# Shaping a minibinder for a histidine kinase

A histidine sits beside a proline on a surface loop of our target, a histidine kinase from Chloroflexota. The sequence used here may cover just one domain.

Target: MSKFVRDVMSRSVITCTPDTPLVEAARRMTDNQINALVVLDEDGEICGLVSRTDLVRVYNQDYAGMTVEDVMTPHVTTVIPDIPVAAAAQLMLDNKVDRLVIVHPRPATQRPVGVLSLSDIVREMARA

Starting binder, a helical design of 63 residues: QPLTLREYWRLYQEARNEIIDLKRELRRNPGAPGEEREEIRRELKEYTRIYDQLLRILARLAQ

Structure prediction before any mutation:
Amino acid sequence: MSKFVRDVMSRSVITCTPDTPLVEAARRMTDNQINALVVLDEDGEICGLVSRTDLVRVYNQDYAGMTVEDVMTPHVTTVIPDIPVAAAAQLMLDNKVDRLVIVHPRPATQRPVGVLSLSDIVREMARA
Amino acid sequence: QPLTLREYWRLYQEARNEIIDLKRELRRNPGAPGEEREEIRRELKEYTRIYDQLLRILARLAQ
């Protein structure tokens, strides 16, 4: 019984920009109780992903002067919502990533519609 | 010979990554010589065209 990414993904997507200060990114993660933000460029296109780990990695530096672009993961792996979770999981393993950003392939809706994490997959396994 | 959905998705992600890299280069070098910036803009325009084309193909295949 296969599930699709749209059935498992988190639909609560919080975004930021490359020039967002790290302190503000940390605040958004804390206030929204999420572990990553999707980074959108000036055209509204996905250009990165920033996580708790990325922020923690620079805690011992002068992070108050840093922006999301300084620490983000710029080559985000994306998928559409209509693929099997099994295929998405394999893609995560092949690309060595902990998260996929889910995008609708229609030209008028280039915005991220979800995030699929390792935690989402493990949660689905627990329901089997 | 048409490409598979997986091959189209791979090309789409590669085009997007190039666009991301070129846009970041422009952001990081606002004072760069005009000819260097113009070359980057030219490449960006080409990859954007490819990206839009691939996205339309993927949208059709997802229906």

All structures and binding effects here are computed, and none has been checked by experiment. Each trial edits the parent sequence, meaning the best design so far.

## Leucine in place of Asp21

The starting binder has no reliable placement on the target, so the contacts of Asp21, in its first helix, are unknown. Is leucine here a predicted upgrade or downgrade?

A downgrade. The variant cannot be placed either, leaving no contacts to explain why.

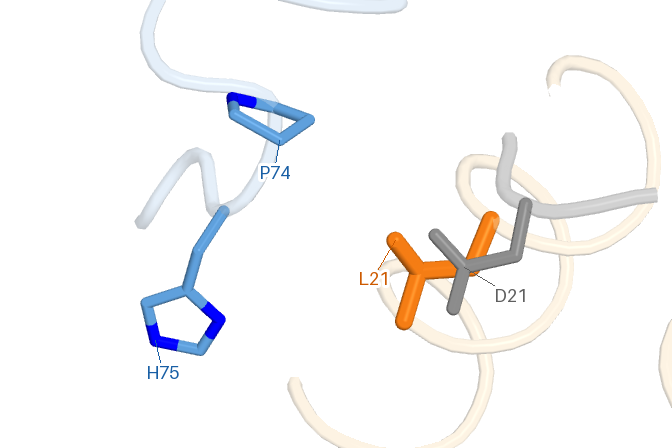
Leucine (orange) in place of Asp21 (gray), with target Pro74 and His75 (blue). Here and below, any dashes link polar atoms that lie close in one sampled model; the description keeps to bonds found in a majority of the models.

## Valine in place of Ile20

Next door, binder Ile20 also has no known partners. What does valine do to predicted binding?

Improvement. The binder now settles into a defined position, with Val20 against target Cys47 and Pro74. Valine is one carbon smaller and probably fits this nonpolar patch better. This becomes the parent sequence.

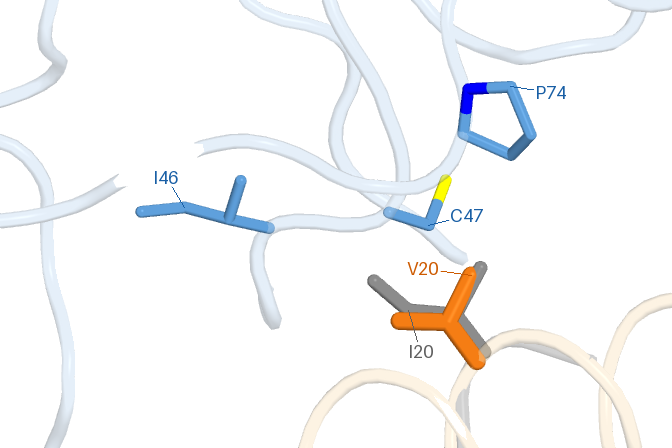
Valine in place of Ile20, with target Ile46, Cys47 and Pro74.

## Lysine in place of Arg28

Late in the first helix, Arg28 rests against target Glu69 and forms a salt bridge with Asp70. Does lysine make the modeled binder stronger or weaker?

Neither; it is comparable, and arginine stays. Lysine only grazes Glu69, suggesting that this particular bridge is dispensable.

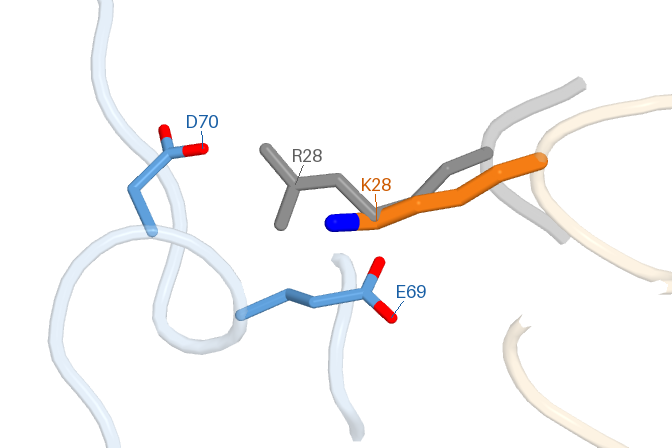
Lysine in place of Arg28, with target Glu69 and Asp70.

## Glycine in place of Asp21, valine in place of Leu55

Binder Asp21 hydrogen-bonds to target His75, while Leu55, in the second helix, meets target Pro105, Pro107 and Gln110. Do glycine and valine together improve predicted binding?

No, they bring a large regression, and the placement becomes uncertain. Both shorten a contacting side chain, and glycine can loosen a helix, so either could be responsible.

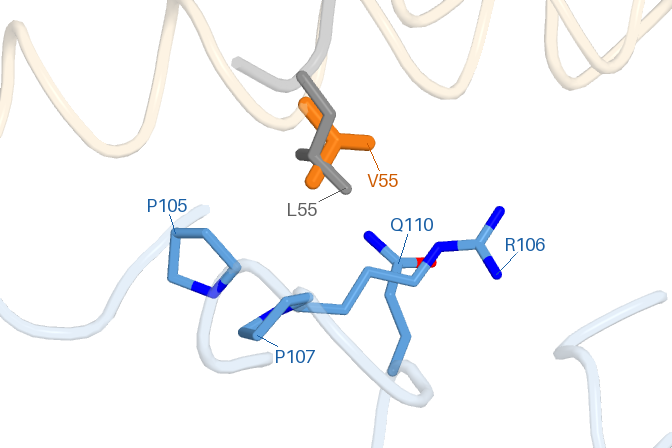
Valine in place of Leu55, with target Pro105, Arg106, Pro107 and Gln110.

## Asparagine in place of Lys23

In the first helix, Lys23 forms salt bridges with target Asp41 and Asp43. Is asparagine expected to be an upgrade or a downgrade?

A steep downgrade, with no dependable docking. Short, neutral asparagine presumably lacks the reach and charge that this acidic loop favors.

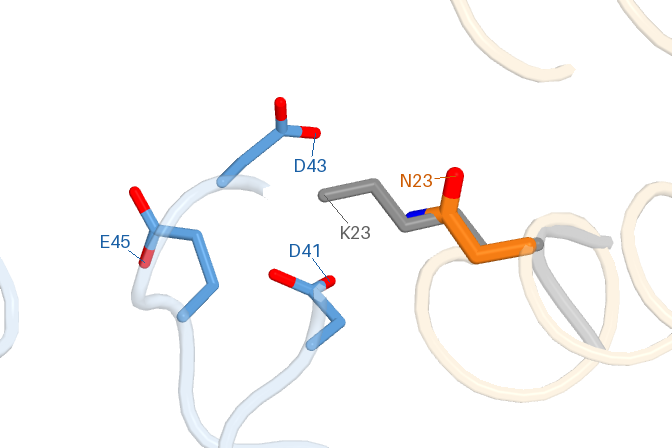
Asparagine in place of Lys23, laid onto the parent's pose, with target Asp41, Asp43 and Glu45.

## Threonine in place of Arg27

One turn along, binder Arg27 touches target Pro18 and pairs with the charge of Glu69. Which word describes threonine's predicted effect?

Decline, and a large one. The complex is no longer well defined, plausibly because threonine cannot supply the salt bridge.

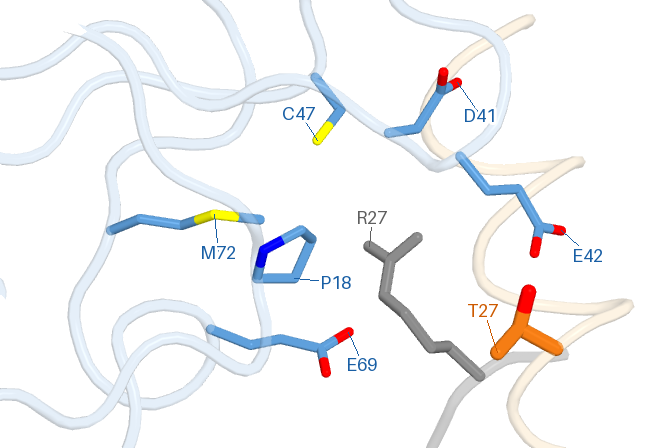
Threonine in place of Arg27, with target residues including Pro18 and Glu69.

## Methionine in place of Val20

Binder Val20 nestles against target Cys47 and Pro74. Would methionine make predicted binding stronger or weaker?

Much weaker, with no settled placement. Methionine and isoleucine are both hydrophobic, yet both trail the smaller valine, which suggests that space is tight.

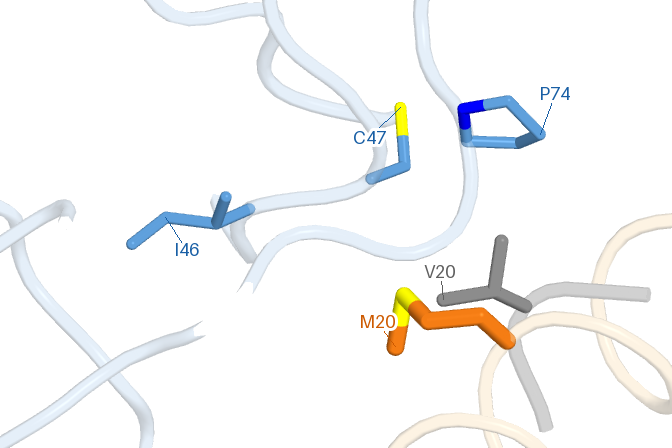
Methionine in place of Val20, with target Ile46, Cys47 and Pro74.

## Leucine in place of Tyr51

From the second helix, Tyr51 leans on target Gln110 and hydrogen-bonds to it. Is leucine a predicted improvement?

No; it is neither better nor worse, and tyrosine stays. Leucine still touches Gln110, and binder Asp52 gains contact with target Pro107. The lost hydrogen bond may matter little, or the new contact may offset it.

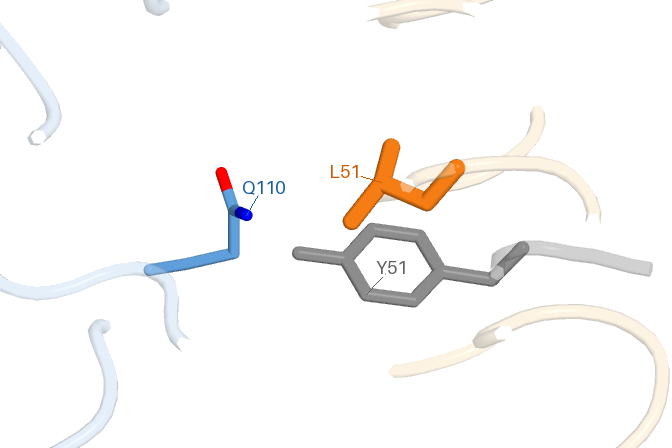
Leucine in place of Tyr51, with target Gln110.

## Threonine in place of Arg6, asparagine in place of Asp21

Early in the first helix, Arg6 forms a salt bridge with target Asp94, while binder Asp21 bonds to target His75. Is this pair of substitutions an upgrade or a downgrade in the model?

A major downgrade, leaving the binder's position unresolved. Each removes a charge from the interface, and their effects cannot be separated.

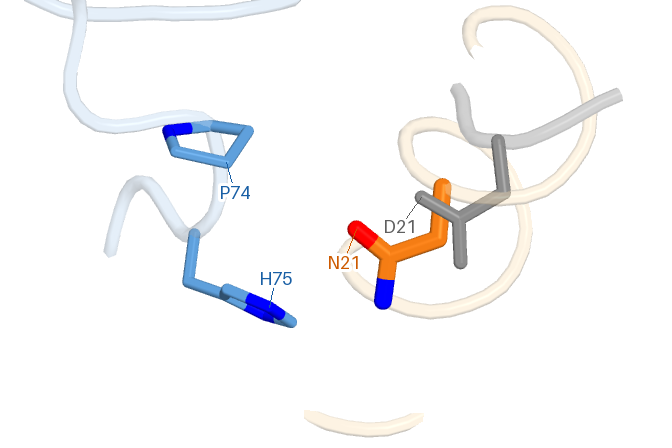
Asparagine in place of Asp21, with target Pro74 and His75.

## Lysine in place of Arg27

Binder Arg27 contacts target Pro18 and Glu69. What is the computed consequence of lysine?

Decline. The drop is large, and no reliable complex emerges. Since both lysine and threonine fall short, the site seems to need arginine's reach or its broad guanidinium group, beyond charge alone.

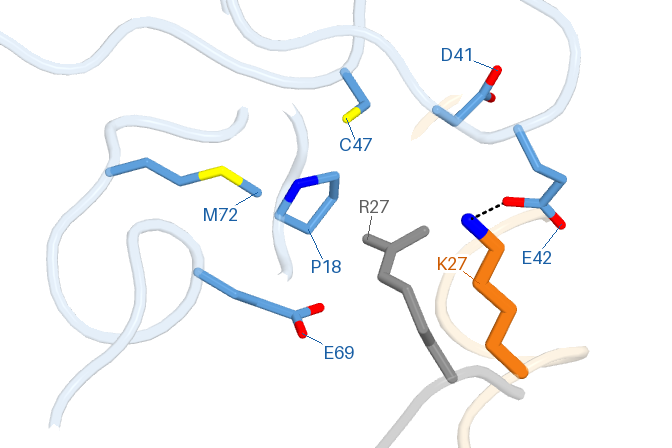
Lysine in place of Arg27, with target residues including Pro18 and Glu69.

## Glutamate in place of Arg28

Binder Arg28 engages target Glu69 and Asp70. With glutamate there, should we expect a stronger or weaker binder?

Weaker, and its docking is uncertain. The acidic neighbors probably repel glutamate, which fits their tolerance of positively charged lysine.

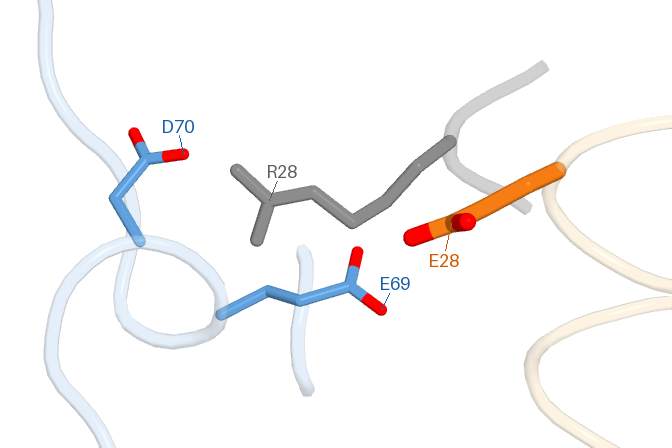
Glutamate in place of Arg28, with target Glu69 and Asp70.

## Serine in place of Asp21

Binder Asp21 both touches and hydrogen-bonds to target His75. Does serine improve modeled binding?

No, it is a sharp regression, without a trustworthy placement. This substitution isolates the position, and every variant lacking the aspartate has fared worse. Its charge and shape likely suit the histidine.

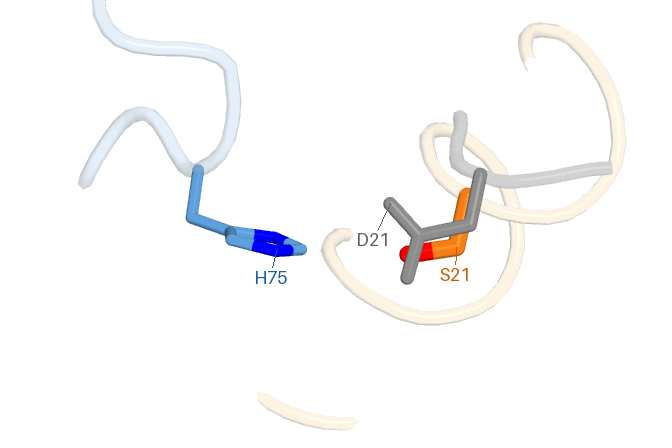
Serine in place of Asp21, with target His75.

## Methionine in place of Asn17

One turn earlier, binder Asn17 also lies against target His75. Is methionine a predicted upgrade or downgrade?

A downgrade, with no clear binding position. A compact polar side chain may sit more comfortably beside the histidine than a long, greasy one.

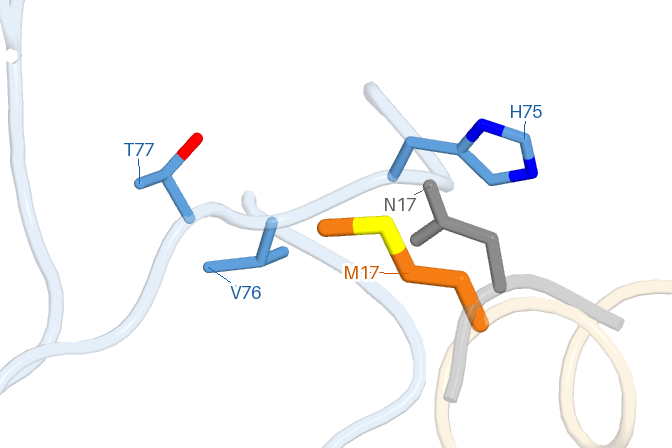
Methionine in place of Asn17, with target His75, Val76 and Thr77.

## Tryptophan in place of Tyr12

In the first helix, Tyr12 lightly brushes target Thr78 and Val103. What word sums up tryptophan's predicted effect?

Improvement, by a wide margin. Trp12 presses against target Thr78, Val79 and Val103, its larger ring apparently filling space that tyrosine leaves open.

Nearby, binder Arg6 gains packing against target Leu91 and Asp94, and binder Trp9 shifts from target Val79 to Thr77. Binder Tyr51 loses its hydrogen bond to target Gln110. Trp12 joins Val20 in the parent sequence.

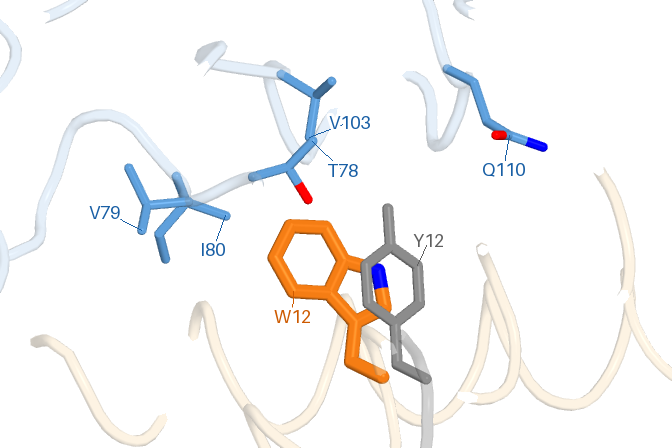
Tryptophan in place of Tyr12, with target residues including Thr78, Val79 and Val103.

## Phenylalanine in place of Arg16, isoleucine in place of Leu58

Midway along the first helix, Arg16 touches target Val76 and Thr78 and hydrogen-bonds to Gln110 and the Val76 backbone. In the second, Leu58 skims target Ile80. Do these substitutions make predicted binding stronger or weaker?

Stronger. Phe16 lies against target Ile46, Thr78 and Gln110, while Ile58 still only skims Ile80. Binder Gln13 now bonds to the Val76 backbone and binder Lys23 to Gln110, so both of arginine's hydrogen-bond partners are served. Some contacts go: binder Lys23's bridge to target Asp43, and the packing of binder Arg6 and Ala62 against target Asp94 and Asp82, respectively.

Added nonpolar contact is a plausible explanation, but neither substitution is tested alone. Both enter the parent sequence.

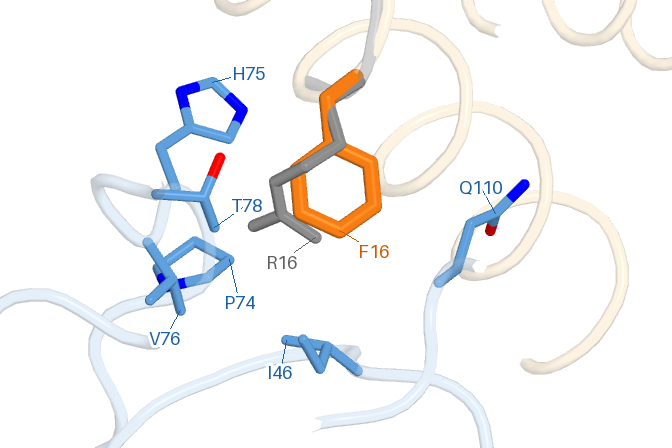
Phenylalanine in place of Arg16, with target residues including Ile46, Val76, Thr78 and Gln110.

## Tyrosine in place of Leu55

Binder Leu55 now rests on target Pro105 and Ala108. Does tyrosine improve predicted binding?

No, it is a large regression. Tyrosine keeps Pro105 but trades Ala108 for target Ile80. Binder Trp12 and Ile58 also gain packing against Ile80, and binder Ile19 against target Gln110, while binder Arg6 loses target Leu91 and binder Ala59 loses Pro105. The bulky ring may nudge the helices out of position, though the contacts alone do not explain so large a drop.

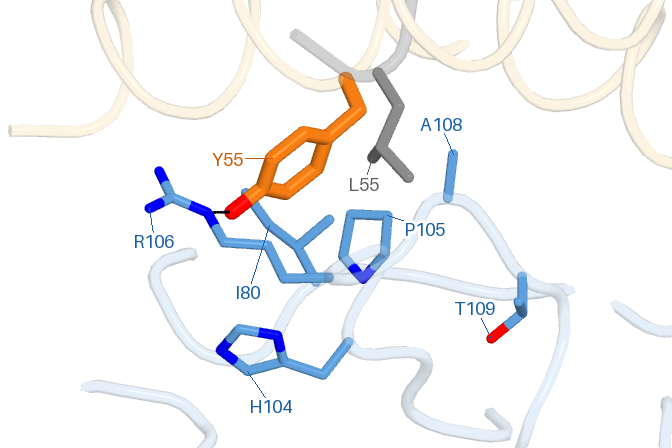
Tyrosine in place of Leu55, with target residues including Ile80, Pro105 and Ala108.

## What this target wants

The best design carries Trp12, Phe16, Val20 and Ile58. It is predicted to bind far better than the start, through a confidently modeled interface.

Final sequence: QPLTLREYWRLWQEAFNEIVDLKRELRRNPGAPGEEREEIRRELKEYTRIYDQLLRIIARLAQ

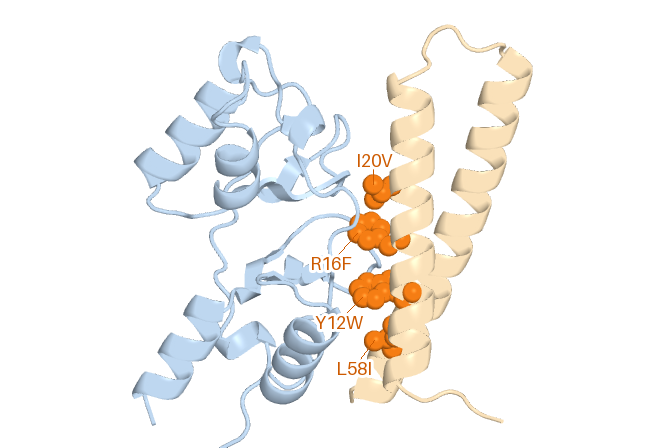
The final complex, with the target pale blue, the binder pale orange and side chains that differ from the start as orange spheres.

The predictions favor a first helix whose nonpolar side chains are sized to their sites: a large aromatic at 12 against target Thr78, Val79 and Val103, and compact valine at 20 against Cys47 and Pro74. Binder Phe16 fits between them, though its benefit is seen only alongside Ile58.

Polar contacts surround this core. Binder Trp9 and Gln13 hydrogen-bond to the target's backbone, and Asn17 and Asp21 meet target His75. Positive side chains face the target's acids: Arg6 at Asp94, Lys23 at Asp41 and Glu45, and Arg27 and Arg28 at Glu69. On the second helix, the models favor leucine at 55 and accept tyrosine or leucine at 51.

The predictions argue against extra bulk at binder positions 20 and 55, methionine at 17, replacing Asp21, a short neutral residue at 23 or 27, and a negative charge at 28. Lysine can stand in for arginine at 28, but not at 27.